# Engineering a nanobody against a Halobacteriales cyclin

The target is a cyclin from the archaeal order Halobacteriales, and the sequence used here may be one domain of the protein. Its binding site is a largely helical surface near the N-terminus, where alanines and leucines lie among acidic side chains.

Target sequence: MYRASDHRAAADALASIEAAAEDLDLDEETASRAADLYLSHRPDADRSKPAVIATSLYVAGRTTGETRSQQRVAEVCDVSRFTIQQRYRDMLAAAGFETPGW

Starting binder, a 120-residue nanobody (VHH): DVQLVESGGGLVQPGGSLRLSCAASGDTSSIVLMGWYRQAPGKQRELVATIGRRGSTYYADSVKGRFTISRDNAKNTVYLQMNSLRPEDTAVYYCNAKVRIGFGGLVDYWGQGTLVTVSS

This is the structural model for those sequences.
Amino acid sequence: MYRASDHRAAADALASIEAAAEDLDLDEETASRAADLYLSHRPDADRSKPAVIATSLYVAGRTTGETRSQQRVAEVCDVSRFTIQQRYRDMLAAAGFETPGW
Amino acid sequence: DVQLVESGGGLVQPGGSLRLSCAASGDTSSIVLMGWYRQAPGKQRELVATIGRRGSTYYADSVKGRFTISRDNAKNTVYLQMNSLRPEDTAVYYCNAKVRIGFGGLVDYWGQGTLVTVSS
Repeated sequence: MYRASDHRAAADALASIEAAAEDLDLDEETASRAADLYLSHRPDADRSKPAVIATSLYVAGRTTGETRSQQRVAEVCDVSRFTIQQRYRDMLAAAGFETPGW
Repeated sequence: DVQLVESGGGLVQPGGSLRLSCAASGDTSSIVLMGWYRQAPGKQRELVATIGRRGSTYYADSVKGRFTISRDNAKNTVYLQMNSLRPEDTAVYYCNAKVRIGFGGLVDYWGQGTLVTVSS
């Protein structure tokens, strides 16, 4: 079975990431990192596309030195700050970065 | 409105190369993502590669390492360099632009397609 639906959903998410990165004033490196994080860590989160997008942008900024607050990222991505807080440590750890308590 | 014109398709032998071009015109300032999709006969259209306005790129696993997407921002043109072509790459290739509309929405614009045939 071909993954045509996965590819279409990915392109929509990548466009949303590009738009949000613009709103957050993030540079090319951070936007590209957020796209990679989304694609690499989008397991079965069909219900959580906005949450994974927001978390990816937050983590990308943390890893590139362009940190934006969880609150600001949440506002731009239309999710709660709690959504990012609940997800970001696992994404950082999976990407090989240290997290609080790790 | 945005208009997209593809070019560069053709017939090529396995292992060969082609370069596709997609020129965007019209209200291009709100384009946030451009990309290439392809559709083989009897199959669903699938994403091949994308490039963001800020330069980020994505490739489908099936083309990674063989295809390269790039853009000339001054000309609002994206390119798809296709190397090491295989018969399964045979398809009509469509250019796509995702344009931001003012309430967080996106609208798709499509070109009419350019045929790539890989056959010995």

All structures and outcomes here are computed, and none has been checked by experiment. Residues are numbered sequentially along each chain, without an antibody numbering scheme.

At the start, all three complementarity-determining regions (CDRs) of the binder meet the target, while its framework rests against target Tyr2, Ala4 and His7. Each variant is made from, and compared with, the best design so far, called the template.

## CDR3 and CDR2 along the target's helices

Variant 1 carries p.Leu106Ala and is predicted to bind more weakly than the template. In CDR3, Leu106 lies against target Ala15, whereas the alanine variant cannot be placed reliably on the target. A target alanine offers only a methyl group, so the binder probably needs a longer side chain to reach it. The edit is dropped.

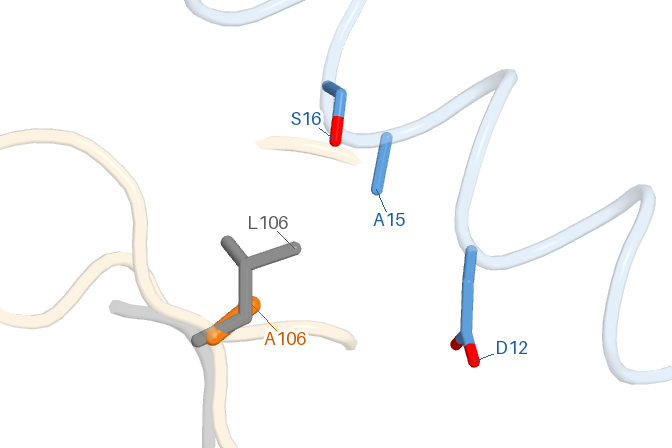
The p.Leu106Ala edit, with the old side chain in gray, the new one in orange, and target Asp12, Ala15 and Ser16 in blue. Each close-up shows one of several predicted models, with close polar atoms joined by dashes; only those that persist from model to model count as bonds in the text.

With p.Gly52Arg, p.Arg54Tyr and p.Lys98Leu, the predicted association of variant 2 with the target deteriorates sharply. In the template's CDR2, Gly52 grazes target Glu18 and Arg54 hydrogen-bonds to the backbone of target Leu26. In CDR3, Lys98 forms a salt bridge with target Asp12. The variant has no dependable binding geometry. Crowding at position 52 and loss of the salt bridge are plausible causes, but the edits cannot be judged separately. None is kept.

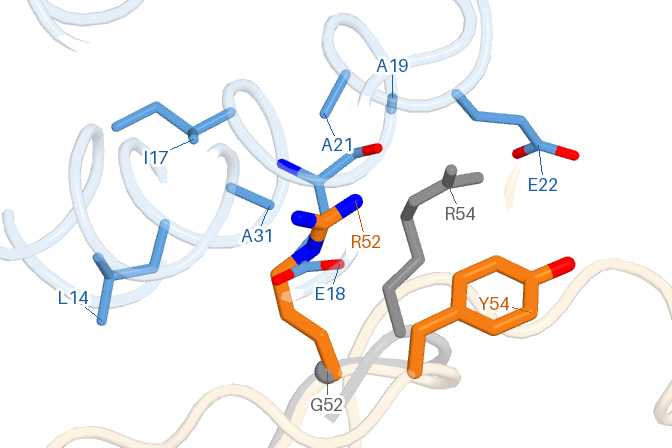
The p.Arg54Tyr and p.Gly52Arg edits, overlaid on the template's pose near target Glu18, Ala21, Glu22 and Ala31.

With p.Arg54His, the modelled hold of variant 3 on the target tightens. Where arginine bonds to the backbone of target Leu26, histidine settles against target Glu18, Glu28 and Ala31, with backbone and side-chain hydrogen bonds to Glu18. The compact polar ring seems to fit this patch more closely than the long, flexible arginine. Binder Tyr58 also gains a hydrogen bond to target His7 and packing against target His7 and Ala10. This variant becomes the template.

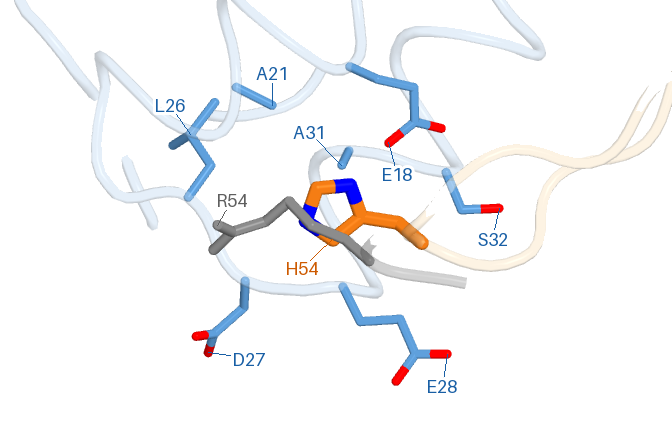
The p.Arg54His edit among target Glu18, Leu26, Glu28 and Ala31.

Carrying p.Gly52Lys, p.Tyr58Lys and p.Arg100Leu, variant 4 forms a complex predicted to be far less stable than the template's. Binder Tyr58, in CDR2, hydrogen-bonds to target His7 and Arg42 and covers target Ala10, Leu14 and Leu39. Binder Arg100, in CDR3, forms salt bridges with target Glu22 and Asp23. The edits remove that ring and that charge and put a long side chain at position 52, beside target Glu18. No convincing placement emerges, and any of the edits could be responsible. The template stands.

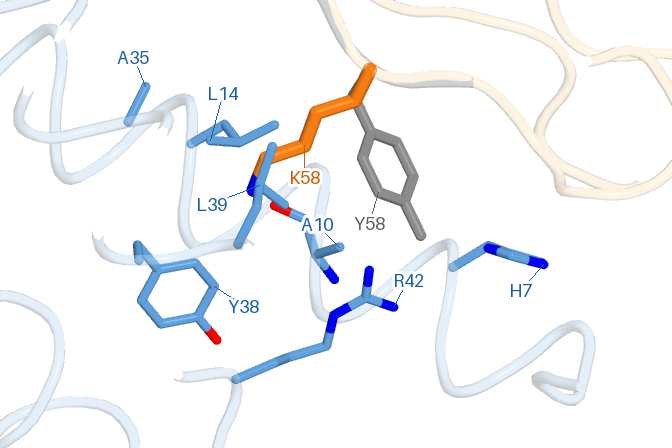
The p.Tyr58Lys edit, overlaid on the template's pose near target His7, Ala10, Leu14, Leu39 and Arg42.

## The acidic patch and the edges of the site

For variant 5, the prediction is that p.Arg53Lys would make binding stronger. Arg53, in CDR2, pairs with target Glu22 in the starting design, but in the present template it only brushes target Glu18. Lysine lies against Glu22 and restores the salt bridge. Both side chains are positive, so the gain probably comes from how the shorter lysine positions its charge. The edit is carried forward.

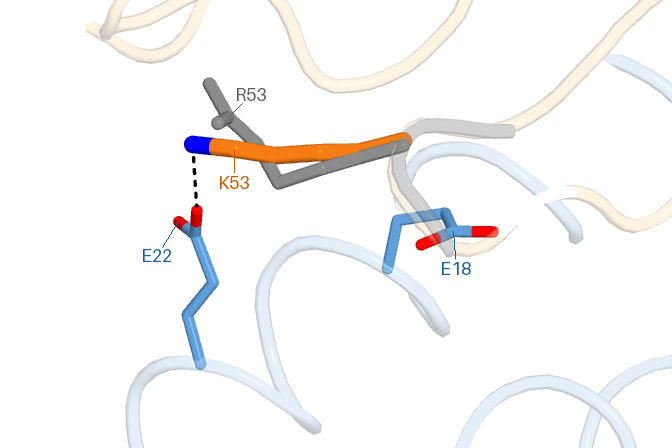
The p.Arg53Lys edit beside target Glu18 and Glu22.

In variant 6, the p.Ser30Arg substitution is roughly neutral with respect to predicted affinity. Neither serine nor arginine makes lasting contact with the target from this CDR1 position. Even against an acidic target, an added positive charge appears to offer little without a partner nearby. The template keeps Ser30.

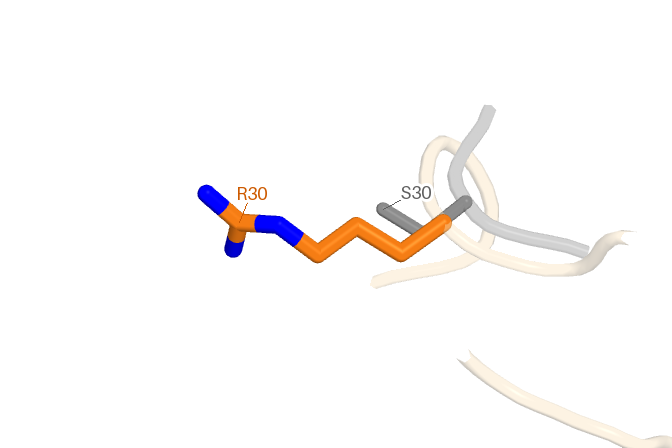
The p.Ser30Arg edit, with no target residue close enough to be drawn.

Variant 7 applies p.Leu106Ala to the current template and is predicted to bind more weakly. Leucine again reaches target Ala15, while alanine makes no persistent contact with the target. Together with variant 1, this suggests that even a modest hydrophobic contact from CDR3 is worth preserving. Leu106 stays.

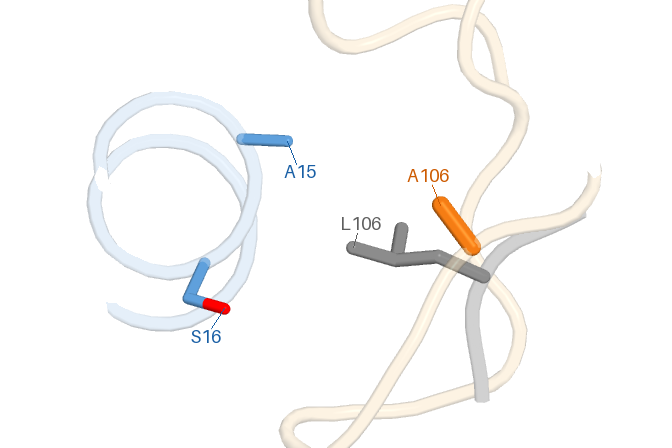
The p.Leu106Ala edit opposite target Ala15 and Ser16.

## CDR2 and the surface between the helices

With p.Ser56Phe, the predicted association of variant 8 with the target improves. Serine at this CDR2 position only skims target Ser32 and Ala35. Phenylalanine lies against both and extends to target Leu14, Asp36 and Leu39. The leucines and alanine offer a nonpolar surface that serine is too small to cover, and burying it under a ring probably explains the gain. Phe56 enters the template.

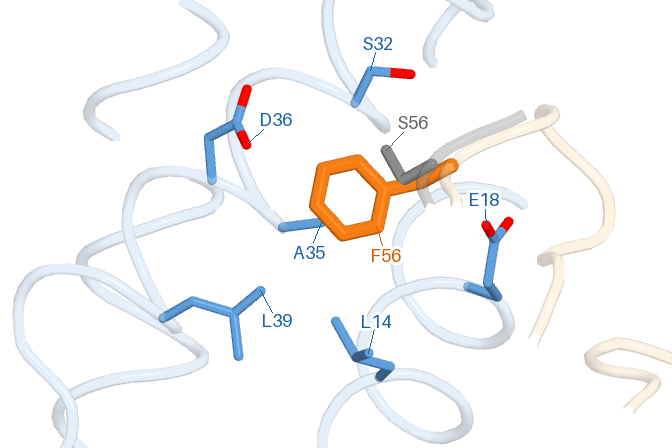
The p.Ser56Phe edit among target Leu14, Ser32, Ala35, Asp36 and Leu39.

With p.Gly52Arg, p.Lys53Arg and p.Phe56Trp, the modelled hold of variant 9 loosens greatly. These edits enlarge three CDR2 residues: the glycine near target Glu18, the lysine paired with target Glu22, and the ring over target Leu14 and Leu39. The binder no longer has a well-defined position, perhaps because the loop cannot accommodate the bulk. Variants 2 and 4 also replace Gly52 and fare badly, which casts suspicion on that change without isolating it. All three edits are discarded.

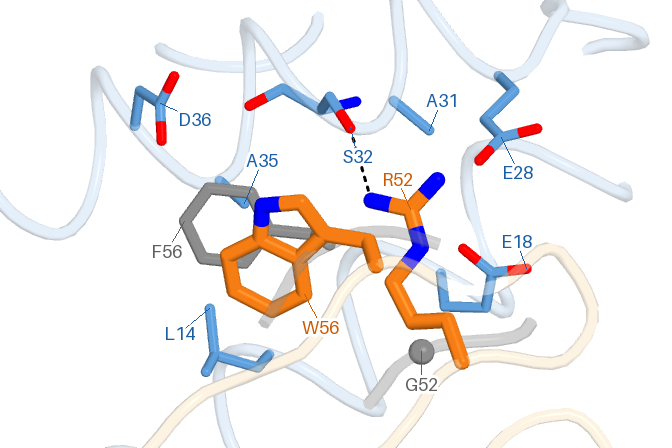
The p.Phe56Trp and p.Gly52Arg edits near target Leu14, Glu18, Ser32, Ala35 and Asp36.

Carrying p.Phe56Tyr, p.Lys98Arg and p.Ile101Ala, variant 10 forms a complex predicted to be more stable than the template's. Binder Tyr56 keeps the packing of phenylalanine and adds a hydrogen bond to target Asp36. In CDR3, Arg98 preserves the salt bridge to target Asp12 and the contact with target Ala15, while its other packing shifts from target Ala11 to Asp12. Binder position 101 has no consistent contact before or after.

Elsewhere, binder His54 gains contact with target Glu22, and framework Asp61 with target His7. Binder Val32 and Leu33 lose their packing on target Ala15 and Ala11, respectively. This variant alone cannot apportion the credit, and all three edits pass into the template.

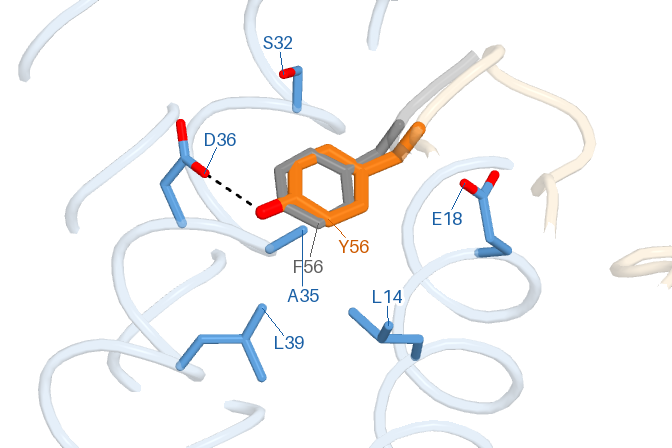
The p.Phe56Tyr edit among target Leu14, Ser32, Ala35, Asp36 and Leu39.

For variant 11, the prediction is that p.Tyr56Phe would make binding weaker. The ring covers the same target residues, but the hydrogen bond to target Asp36 disappears. Binder Val32 and Leu33 regain their earlier packing, and binder Asp61 trades packing on target His7 for target Tyr2, without making up the difference. This reversal isolates the hydroxyl group and supports a role for tyrosine in the gain of variant 10. Tyr56 is retained.

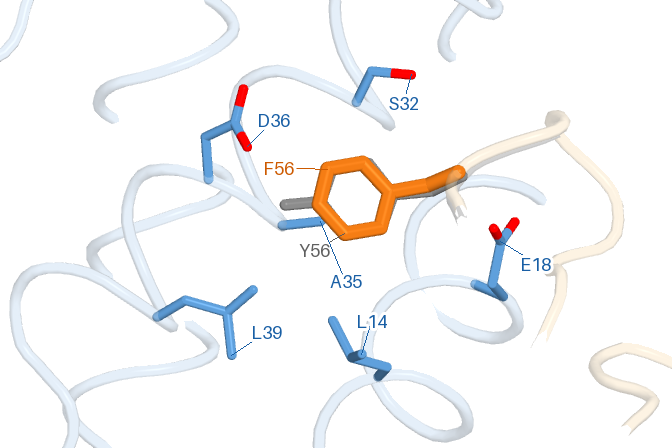
The p.Tyr56Phe edit among target Leu14, Ser32, Ala35, Asp36 and Leu39.

In variant 12, the p.His54Arg substitution reduces predicted affinity for the target. Arginine keeps most of histidine's contacts and even forms a salt bridge with target Glu18, but it no longer packs against that residue. Binder Lys53 also loses its packing on target Glu22, while binder Val32 gains contact with target Ala15. As in variant 3, close fit seems to matter more here than complementary charge. The template keeps His54.

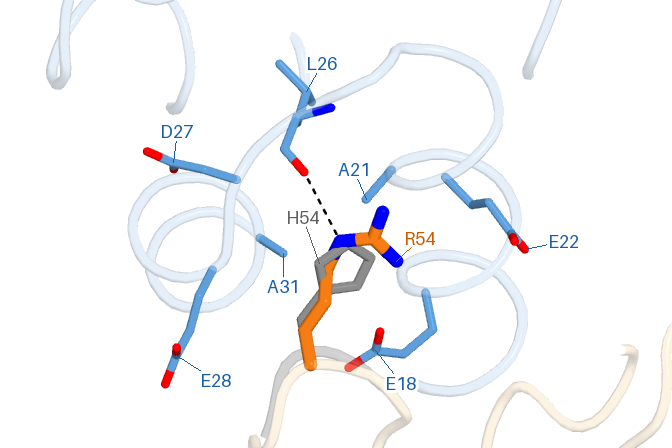
The p.His54Arg edit among target Glu18, Ala21, Glu22, Leu26, Glu28 and Ala31.

## The three CDRs across the helical face

Variant 13 combines p.Leu33Tyr, p.Tyr56Asp and p.Arg100Tyr and is predicted to bind far more weakly than the template. Leu33, in CDR1, normally rests on target Leu14 and Ala15, where tyrosine may be too bulky. Aspartate at binder position 56 would put a negative charge near target Asp36, and replacing binder Arg100 removes the salt bridges to target Glu22 and Asp23. With no reliable model of this complex, these remain possible causes only. The edits are set aside.

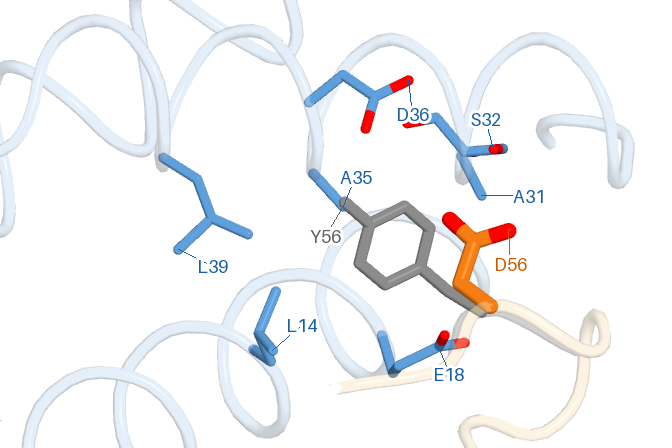
The p.Tyr56Asp edit, overlaid on the template's pose near target Leu14, Ala35, Asp36 and Leu39.

With p.Thr50Asp, p.Tyr56Ile and p.Arg98Glu, the predicted association of variant 14 deteriorates severely. In the template, CDR2 Thr50 lightly touches target Ala11 and Leu14, a nonpolar setting that may suit aspartate poorly. Isoleucine lacks the ring and hydroxyl of binder Tyr56, and glutamate at binder position 98 reverses the charge facing target Asp12. The variant's placement is uncertain. Repulsion from the acidic target is a reasonable inference, although no edit is isolated. The template is unchanged.

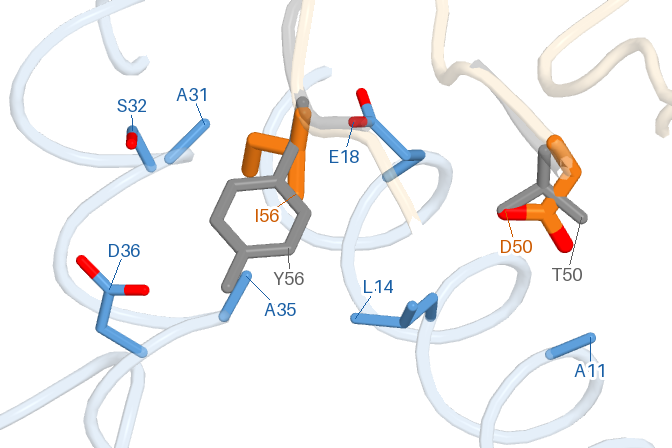
The p.Tyr56Ile and p.Thr50Asp edits, overlaid on the template's pose near target Ala11, Leu14, Ala35 and Asp36.

With p.Tyr56Lys, the modelled hold of variant 15 loosens greatly. Lysine forms a salt bridge with target Asp36 and still touches target Ala35, but gives up the ring's packing on target Leu14, Ser32, Asp36 and Leu39. Nearby, binder His54 loses its contacts with target Ala21, Glu22 and Leu26. A charge pair evidently cannot replace broad aromatic coverage, which may also help to seat the rest of CDR2. Tyr56 stays.

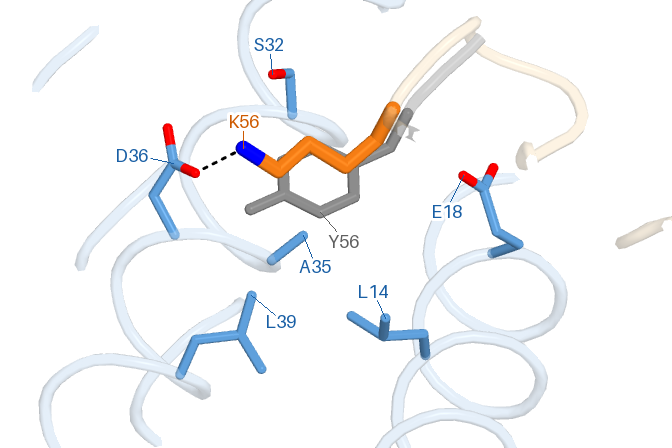
The p.Tyr56Lys edit among target Leu14, Ser32, Ala35, Asp36 and Leu39.

Carrying p.Val32Lys, variant 16 forms a complex predicted to be far less stable than the template's. At this CDR1 position, lysine keeps valine's contact with target Ala19 and adds a salt bridge to target Glu22, so the local contacts do not explain the loss. Farther away, binder His54 loses its hydrogen bond to the backbone of target Leu26, and binder Asp61 loses packing and a backbone hydrogen bond with target His7. Since Glu22 already pairs with binder Lys53 and Arg100, fitting in another positive side chain may shift the whole binder. The edit is dropped.

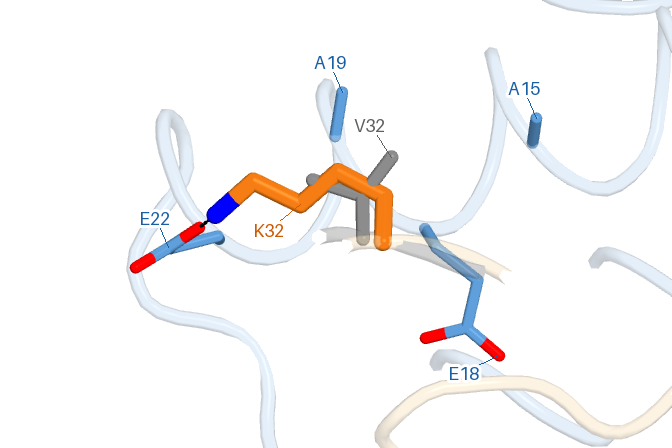
The p.Val32Lys edit near target Ala15, Glu18, Ala19 and Glu22.

## The whole interface

The best design is variant 10, which differs from the start by p.Arg53Lys, p.Arg54His, p.Ser56Tyr, p.Lys98Arg and p.Ile101Ala. It is predicted to bind far better than the starting nanobody, and its interface is modelled with confidence.

Final sequence: DVQLVESGGGLVQPGGSLRLSCAASGDTSSIVLMGWYRQAPGKQRELVATIGKHGYTYYADSVKGRFTISRDNAKNTVYLQMNSLRPEDTAVYYCNARVRAGFGGLVDYWGQGTLVTVSS

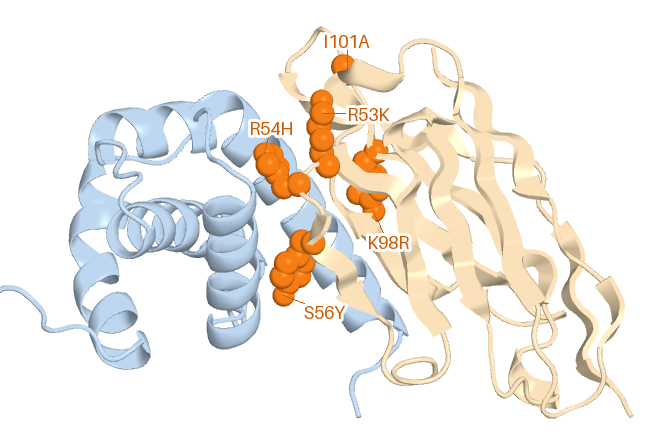
The final complex, with the target in pale blue, the binder in pale orange, and side chains that differ from the start as orange spheres.

The predictions favor a binder built around a closely fitted CDR2. Position 56 does best with tyrosine, whose ring covers target Leu14, Ala35 and Leu39 while its hydroxyl bonds to target Asp36. Histidine is preferred to arginine at position 54, against target Glu18, and lysine to arginine at position 53, beside target Glu22. In the other loops, leucine is preferred to alanine at 106, and valine to lysine at 32.

Other binder residues carry modelled contacts but are never edited alone, so their requirements are less certain. Arg98 and Arg100 supply positive charge opposite target Asp12, Glu22 and Asp23. Leu33 and Tyr58 cover nonpolar surface around target Leu14, and framework Leu47, Ala60 and Asp61 gather around target His7.

The predictions disfavor trading aromatic packing for a salt bridge, or adding positive charge simply because the target is acidic. On the weaker evidence of combined edits, they also favor keeping glycine at binder position 52 and avoiding acidic side chains at positions 50, 56 and 98.